The binder, a nanobody, covered a patch of helix, loop and strand on a peptidase M1 membrane alanine aminopeptidase domain-containing protein from Flavobacteriales, where nonpolar side chains lay among polar and charged ones. All structures and binding effects here were computed, not measured.

Target sequence, possibly a single domain: MDQYIKGANMIHTIRQVINNDEKFRQILLGMNTDFYHKIVTSKQVEDYISKKAGIDFSLVFDQYLRTTQIPQLEYEQKGNQLKFRWNNTIKNFRMPVKLKSHSTHIAPTQEWQTITLANDKAVEIDDNYYIEVLKK

Starting binder: QVQLQESGGGLVQAGGSLRLSCAASGSISGIYFMTWYRQAPGKQREWVATMDSDGNTNYASSVEGRFTLSRDNAKNTVYLQMNSLKPEDTAVYYCNLLLGPADYWGQGTQVTVSS

Predicted complex (target, then binder):
């Protein structure tokens, strides 16, 4: 049960990063066809997804499949200044995250970054990622 | 898969201008960020400027007003127009592409600003 929820949450995160639901649907359909009646490794599935998406998801797969850690997005907002970083991630982990409040994406690293937002509206992180959020 | 090639570096007198190019091979779609970094000898790599897939730009305070990002989507190329160059701008300039969670780096292009 818990492994199904973790796998579903990771796949939902990948869908969000692809940001193209038709492409995502075609990837899922293609797996059903191309892997029909075959025994495949996790690595073969991972490589298939990255190849069909045109995006190398290896760090996302490593984070979720090879660690028990859930990435934590830590952020602090002062006016239109947004400061953020990743906690609980493997080395060099990157993943864009949508700010639904501002209809834009950020690209956190494990080091603090500060950007200027278009306005001072309170930041709302899109909740379609398998991450924890820590507001300071 | 994706390869980045910087060009446009060279030797220029203080006050002069250069335009750097970062060309990406392959098809790029989805959420991405194109970033210029620079590194002078004996110093840490320094962020210079970033353009996201929507065309929003951000600049380091040390270059704001002097450097301008632009792009040509047909060529998958981002440009860094560097005006009013100072000797302090001397560095190897690196292009970075973040495509989804994947980082790609160019090999760097040398910019030397003589006084």
């Amino acid at each position: 049960m818990d492994q199904y929820i973790k796998g579903a949450n990771m796949i939902h995160t990948i869908r969000q990063v692809i940001n193209n639901d038709e492409k995502f649907r075609q990837i899922l359909l293609g797996m059903n066809t191309d892997f029909y009646h075959k025994i495949v490794t996790s690595k073969q599935v991972e490589d298939y997804i990255s190849k069909k998406a045109g995006i190398d998801f290896s760090l996302v797969f490593d984070q979720y499949l090879r660690t028990t850690q859930i990435p934590q997005l830590e952020y602090e907002q002062k006016g239109n200044q947004l400061k953020f970083r990743w906690n609980n991630t493997i080395k060099n982990f990157r993943m864009p995250v949508k700010l639904k409040s501002h209809s834009t994406h950020i690209a956190p690293t494990q080091e603090w970054q500060t950007i200027t937002l278009a306005n001072d509206k309170a930041v709302e992180i899109d909740d379609n990622y398998y991450i924890e959020v820590l507001k300071k | 898969q994706v390869q980045l090639q910087e060009s446009g570096g060279g030797l220029v007198q203080a006050g002069g201008s250069l335009r750097l190019s970062c060309a990406a091979s392959g098809s790029i779609s989805g959420i991405y960020f194109m970033t210029w970094y620079r590194q002078a000898p004996g110093k840490q790599r320094e962020w210079v400027a970033t353009m996201d897939s929507d065309g929003n730009t951000n600049y380091a305070s040390s270059v704001e007003g002097r450097f301008t990002l632009s792009r040509d989507n047909a060529k998958n190329t981002v440009y860094l127009q560097m005006n009013s160059l100072k000797p302090e701008d001397t560095a190897v300039y690196y292009c970075n592409l973040l495509l989804g969670p994947a980082d790609y780096w160019g090999q760097g292009t040398q910019v030397t600003v003589s006084s």

Numbering ran sequentially along each chain, not by an antibody scheme. Every substitution was made in the binder, on the best design so far, called the parent sequence.

Trial 1 changed S to D at position 29, G to E at 30, L to Y at 99 and G to Q at 100. L99 had rested against target I55, while the others only grazed the target. With these substitutions, the binder was predicted to hold the target far less firmly. No reliable pose emerged, and the effects of added charge and bulk could not be separated.

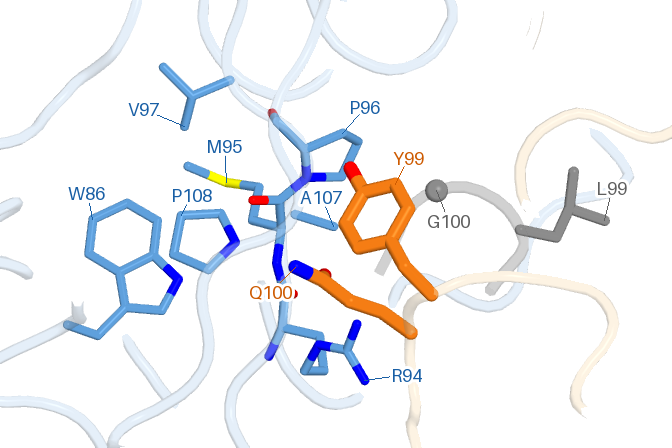
L to Y at 99 and G to Q at 100, overlaid on the parent pose, with old side chains gray, new ones orange and target residues, including R94 and P96, blue. Dashes in these pictures mark polar contacts in a single prediction; the text follows the consensus of the predictions, so the two can differ.

Trial 2 changed G to K at position 30, I to V at 31, G to S at 100 and D to G at 103. The glycines had made little contact, I31 had touched target N19, P96 and H105, and D103 had formed a salt bridge with target R94. Against the parent sequence, the set sharply lowered predicted affinity. The binder could not be placed with confidence, and no single cause was isolated.

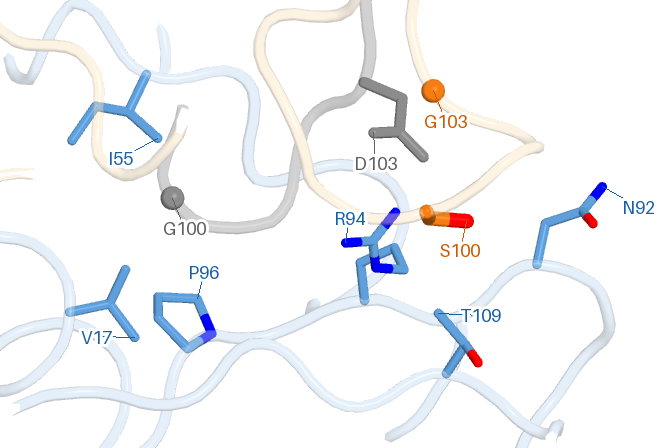
G to S at 100 and D to G at 103, overlaid on the parent pose near target I55 and R94.

Trial 3 tried G to L at position 100, a CDR3 residue that had brushed target V17, I55 and P96. Binding dropped steeply, per model. No dependable pose remained, suggesting that leucine lacked room or that the loop needed glycine's backbone freedom.

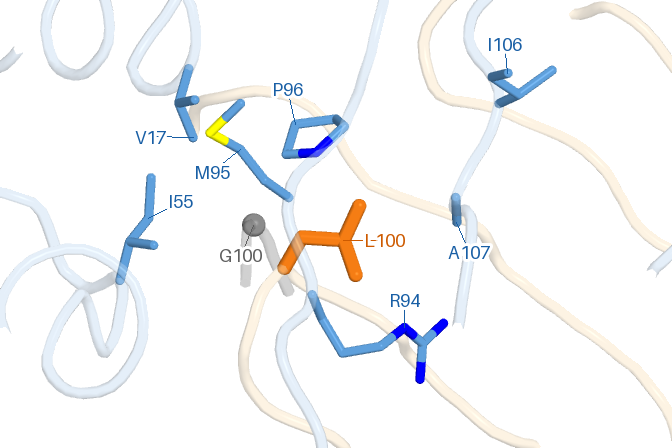
G to L at 100, near target V17, I55 and P96.

Trial 4 changed L to V at position 98, which had lain against target R94 and A107. The model suggested that this left affinity higher than before, and the variant became the parent sequence. V98 kept only R94, and binder A102 left target D56, but binder D54 gained packing with target T104 and hydrogen bonds to H105. The shorter side chain may have let CDR2 settle against that strand.

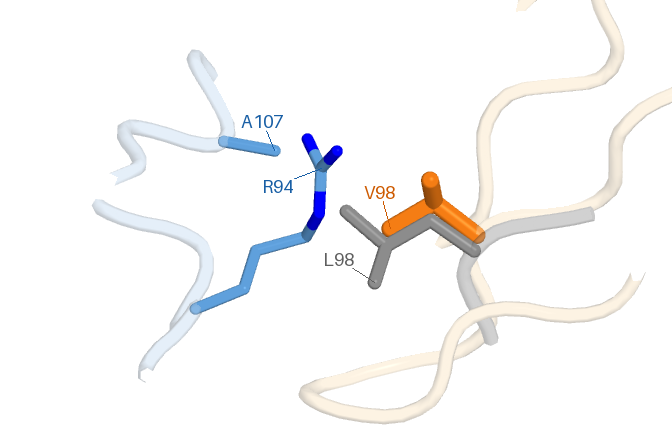
L to V at 98, beside target R94 and A107.

Trial 5 changed G to L at position 30, in CDR1, where glycine had skimmed target I18. Binding-wise, the variant was predicted to be severely impaired. It had no credible pose, perhaps because the loop could not accommodate a side chain there.

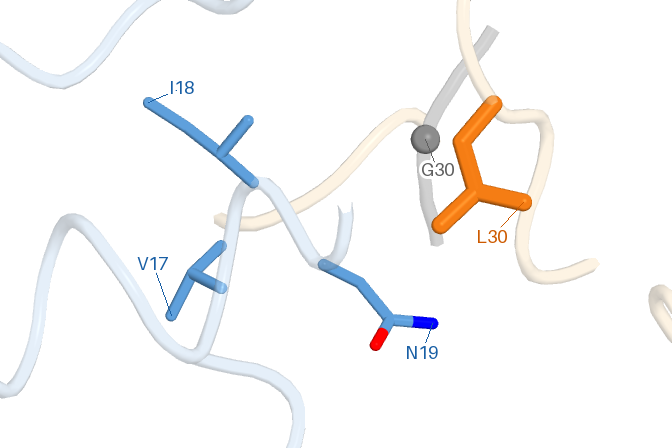
G to L at 30, near target V17, I18 and N19.

Trial 6 changed D to E at position 52, previously in faint contact with target T104. With glutamate, the modelled binder held the target about as firmly, and the parent sequence stayed. E52 hydrogen-bonded to T104, but binder D54 lost its hold on T104 and H105, probably an even exchange.

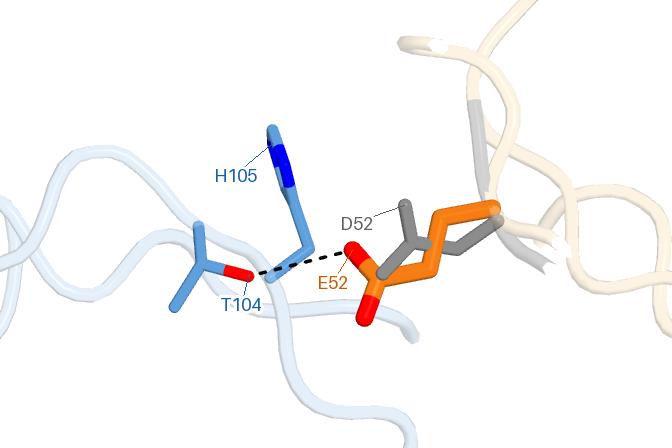
D to E at 52, beside target T104 and H105.

Trial 7 changed P to T at position 101, whose ring had sat against target F57 and V60. Relative to the parent sequence, this greatly lowered computed affinity. T101 instead touched target R94 and hydrogen-bonded to the backbone of target D56, while binder L99 lost target I55. One polar bond apparently could not replace proline's nonpolar packing and rigidity.

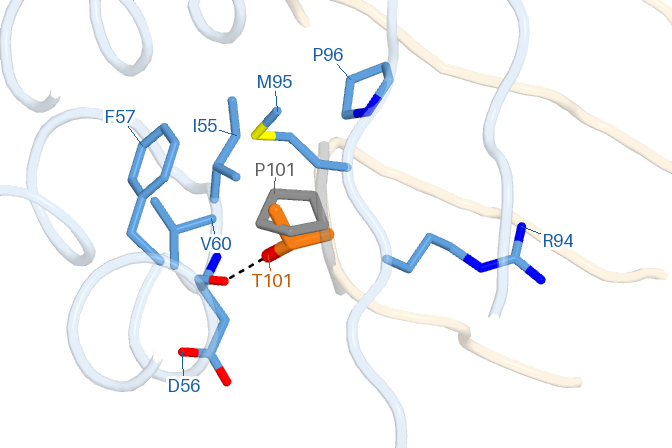
P to T at 101, among target D56, F57, V60 and R94.

Trial 8 tried G to S at position 30, I to T at 31, V to I at 98 and Y to F at 104. I31 had contacted target N19, P96 and H105, and V98 target R94, while the other two were marginal. Modelled binding fell sharply. There was no trustworthy pose to explain the loss.

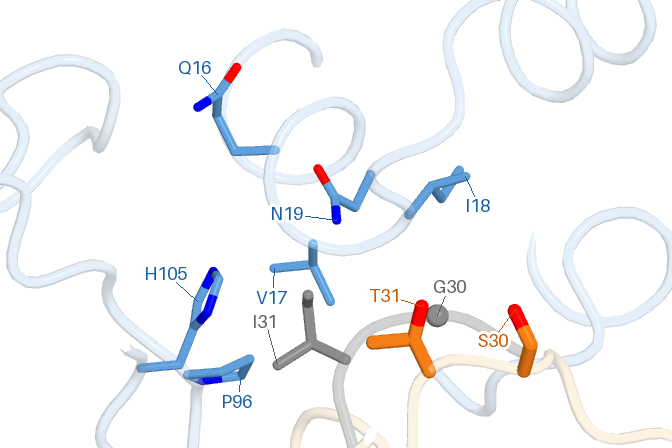
I to T at 31 and G to S at 30, overlaid on the parent pose near target I18, N19 and H105.

Trial 9 changed Y to R at position 104, which had just reached target D56. The model left affinity far lower than before. R104 found no stable partner despite that nearby acid. Binder D54 lost contacts with target T104 and H105, although binder D52 gained T104 and A102 regained target D56. Tyrosine may have supported the shape of CDR3, since its own contact explained little.

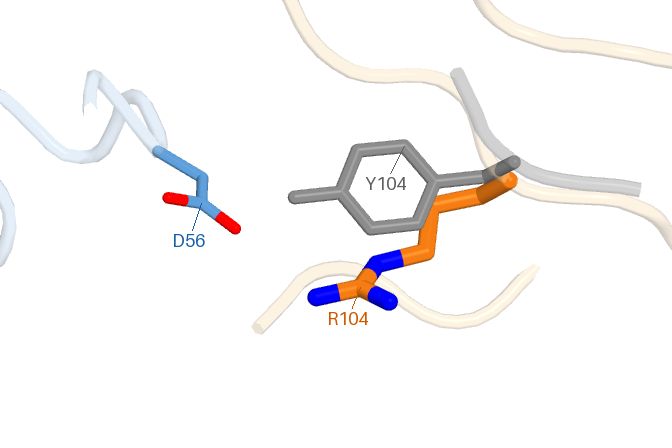
Y to R at 104, near target D56.

Trial 10 changed S to R at position 29, G to A at 30, D to P at 54 and Y to H at 104. S29 had hydrogen-bonded to target K23, and D54 to target T104 and H105. In predicted binding, the variant was badly impaired. No convincing pose was found. Proline could not have made aspartate's hydrogen bonds, but its share of the loss was unknown.

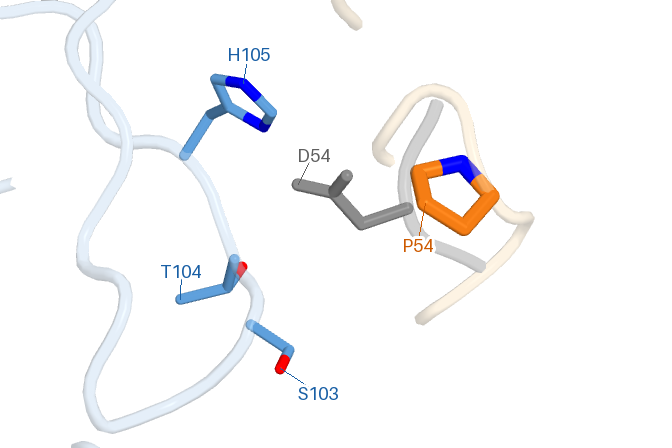
D to P at 54, overlaid on the parent pose beside target S103, T104 and H105.

Trial 11 changed G to S at position 30, which had lightly touched target I18. With serine, the binder was expected to hold the target much less firmly. Its placement was uncertain. Small serine fared like leucine, suggesting a need for a backbone shape peculiar to glycine.

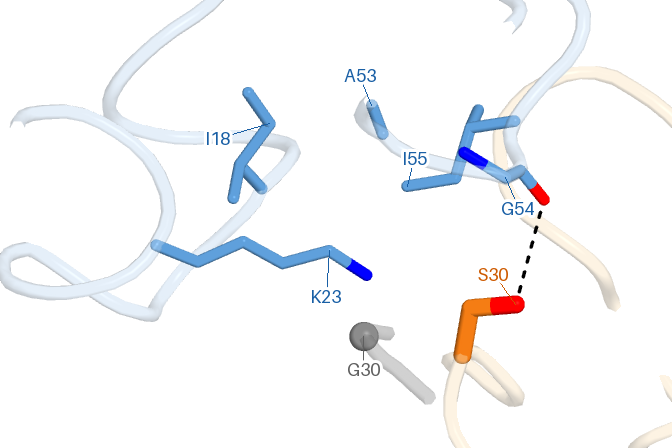
G to S at 30, near target I18, K23 and I55.

Trial 12 changed D to M at position 103, the salt-bridge partner of target R94. With the parent sequence as baseline, this raised predicted affinity, and it was carried forward. M103 lay against R94. Arginine's long side chain offers a packing surface, and methionine probably used it without the cost of stripping water from a carboxylate.

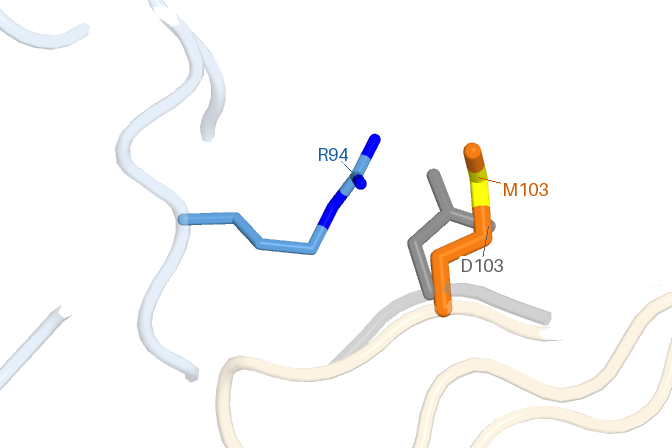
D to M at 103, beside target R94.

Trial 13 tried I to T at position 31, which had nestled among target V17, N19, P96 and H105, with a backbone hydrogen bond to V17. Binding dropped, per model. T31 kept that bond and added another to the V17 backbone, but lost packing against V17 and N19. Nonpolar bulk seemed worth more than the extra bond.

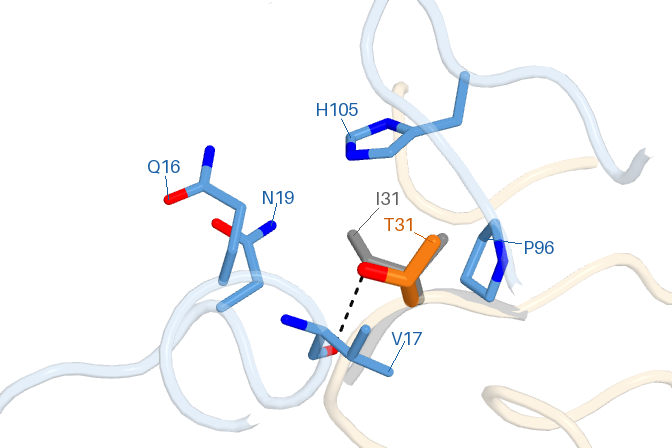
I to T at 31, among target V17, N19, P96 and H105.

Trial 14 changed P to A at position 101, which had met target F57 and V60. The model put affinity far below its previous level. No reliable pose survived. As with threonine, the likely cause was loss of the ring that both packed and stiffened the loop.

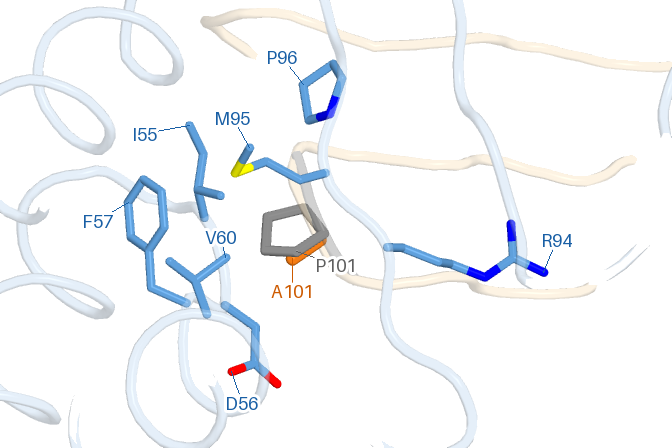
P to A at 101, near target F57 and V60.

Trial 15 changed F to V at position 33, N to I at 56, V to L at 98 and L to M at 99. F33 had covered target H105, I106 and A107, N56 had hydrogen-bonded to target T104, V98 had grazed target R94, and L99 had touched target I55. Binding-wise, the variant was improved in the model, and it became the parent sequence.

V33 kept H105 and A107, I56 packed against T104, M99 kept I55, and L98 spanned target R94, M95, P96 and A107. Binder W47 gained target I115 and T116, and D52 bonded to the target H105 backbone. Binder D54 lost that bond and its T104 packing, and S29 lost target K23. Since shortening L98 had helped earlier, its fit probably depended on its neighbors, but no substitution could be credited alone.

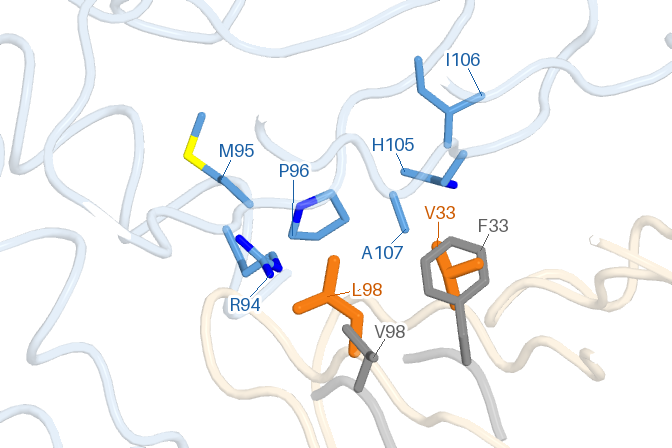
F to V at 33 and V to L at 98, near target R94, P96, H105 and A107.

Trial 16 changed G to P at position 30, I to R at 56, L to G at 98 and A to V at 102. I56 had touched target T104, and L98 target R94 through P96 and A107, while the others were peripheral. With this set, the modelled binder held the target far less firmly. Its pose was unresolved, and losing either G30 or the leucine's packing was a plausible cause.

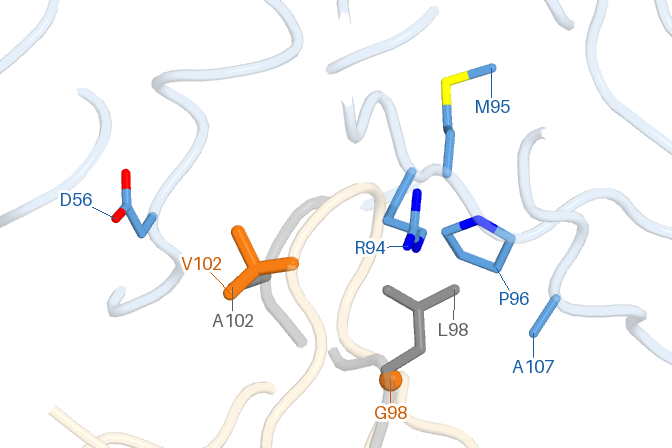
L to G at 98 and A to V at 102, overlaid on the parent pose near target D56, R94 and P96.

Trial 17 changed S to D at position 29, D to N at 52, L to Y at 98 and G to Y at 100. S29 had hydrogen-bonded to the target A53 backbone and D52 to target H105. L98 had packed around target P96, which G100 only brushed. Compared with the parent sequence, predicted affinity was much lower. No firm pose emerged, possibly because two aromatic rings crowded CDR3.

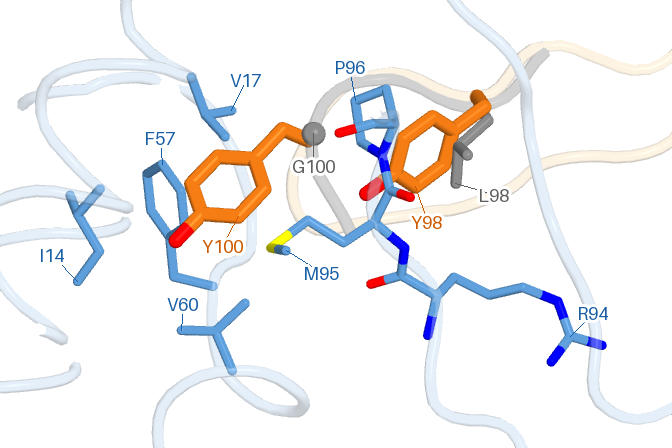
G to Y at 100 and L to Y at 98, overlaid on the parent pose near target V17, F57 and P96.

The best design came from trial 15 and was predicted to bind far better than the start. It carried V33, I56, M99 and M103, with position 98 back to leucine.

Final binder: QVQLQESGGGLVQAGGSLRLSCAASGSISGIYVMTWYRQAPGKQREWVATMDSDGITNYASSVEGRFTLSRDNAKNTVYLQMNSLKPEDTAVYYCNLLMGPAMYWGQGTQVTVSS

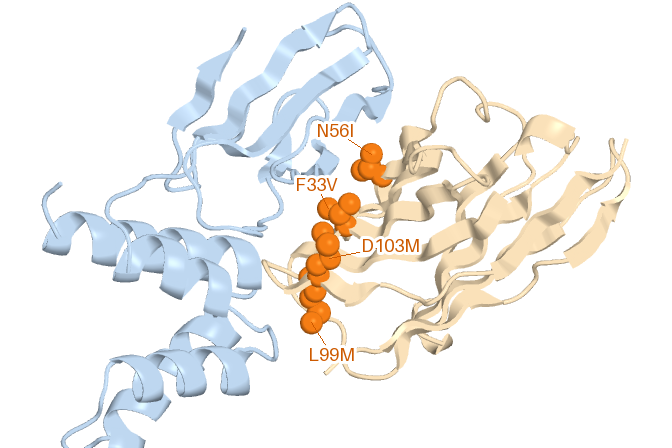
The final complex, with the target pale blue, the binder pale orange and side chains differing from the start as orange spheres.

The predictions favored a largely nonpolar interface: binder I31 among target V17, N19, P96 and H105, P101 against target F57 and V60, methionine over aspartate at 103 against target R94, and leucine or methionine at 99 against target I55. Position 98 suited an aliphatic side chain, finally leucine in the company of V33 and I56. Polar binder residues completed the surface, with S29, Y37, D52 and N58 hydrogen-bonding to target A53, Q113, H105 and T116 respectively, and framework W47 added packing. The predictions argued against replacing binder G30 or P101, adding bulk at G100, making position 31 polar, or exchanging Y104 for arginine.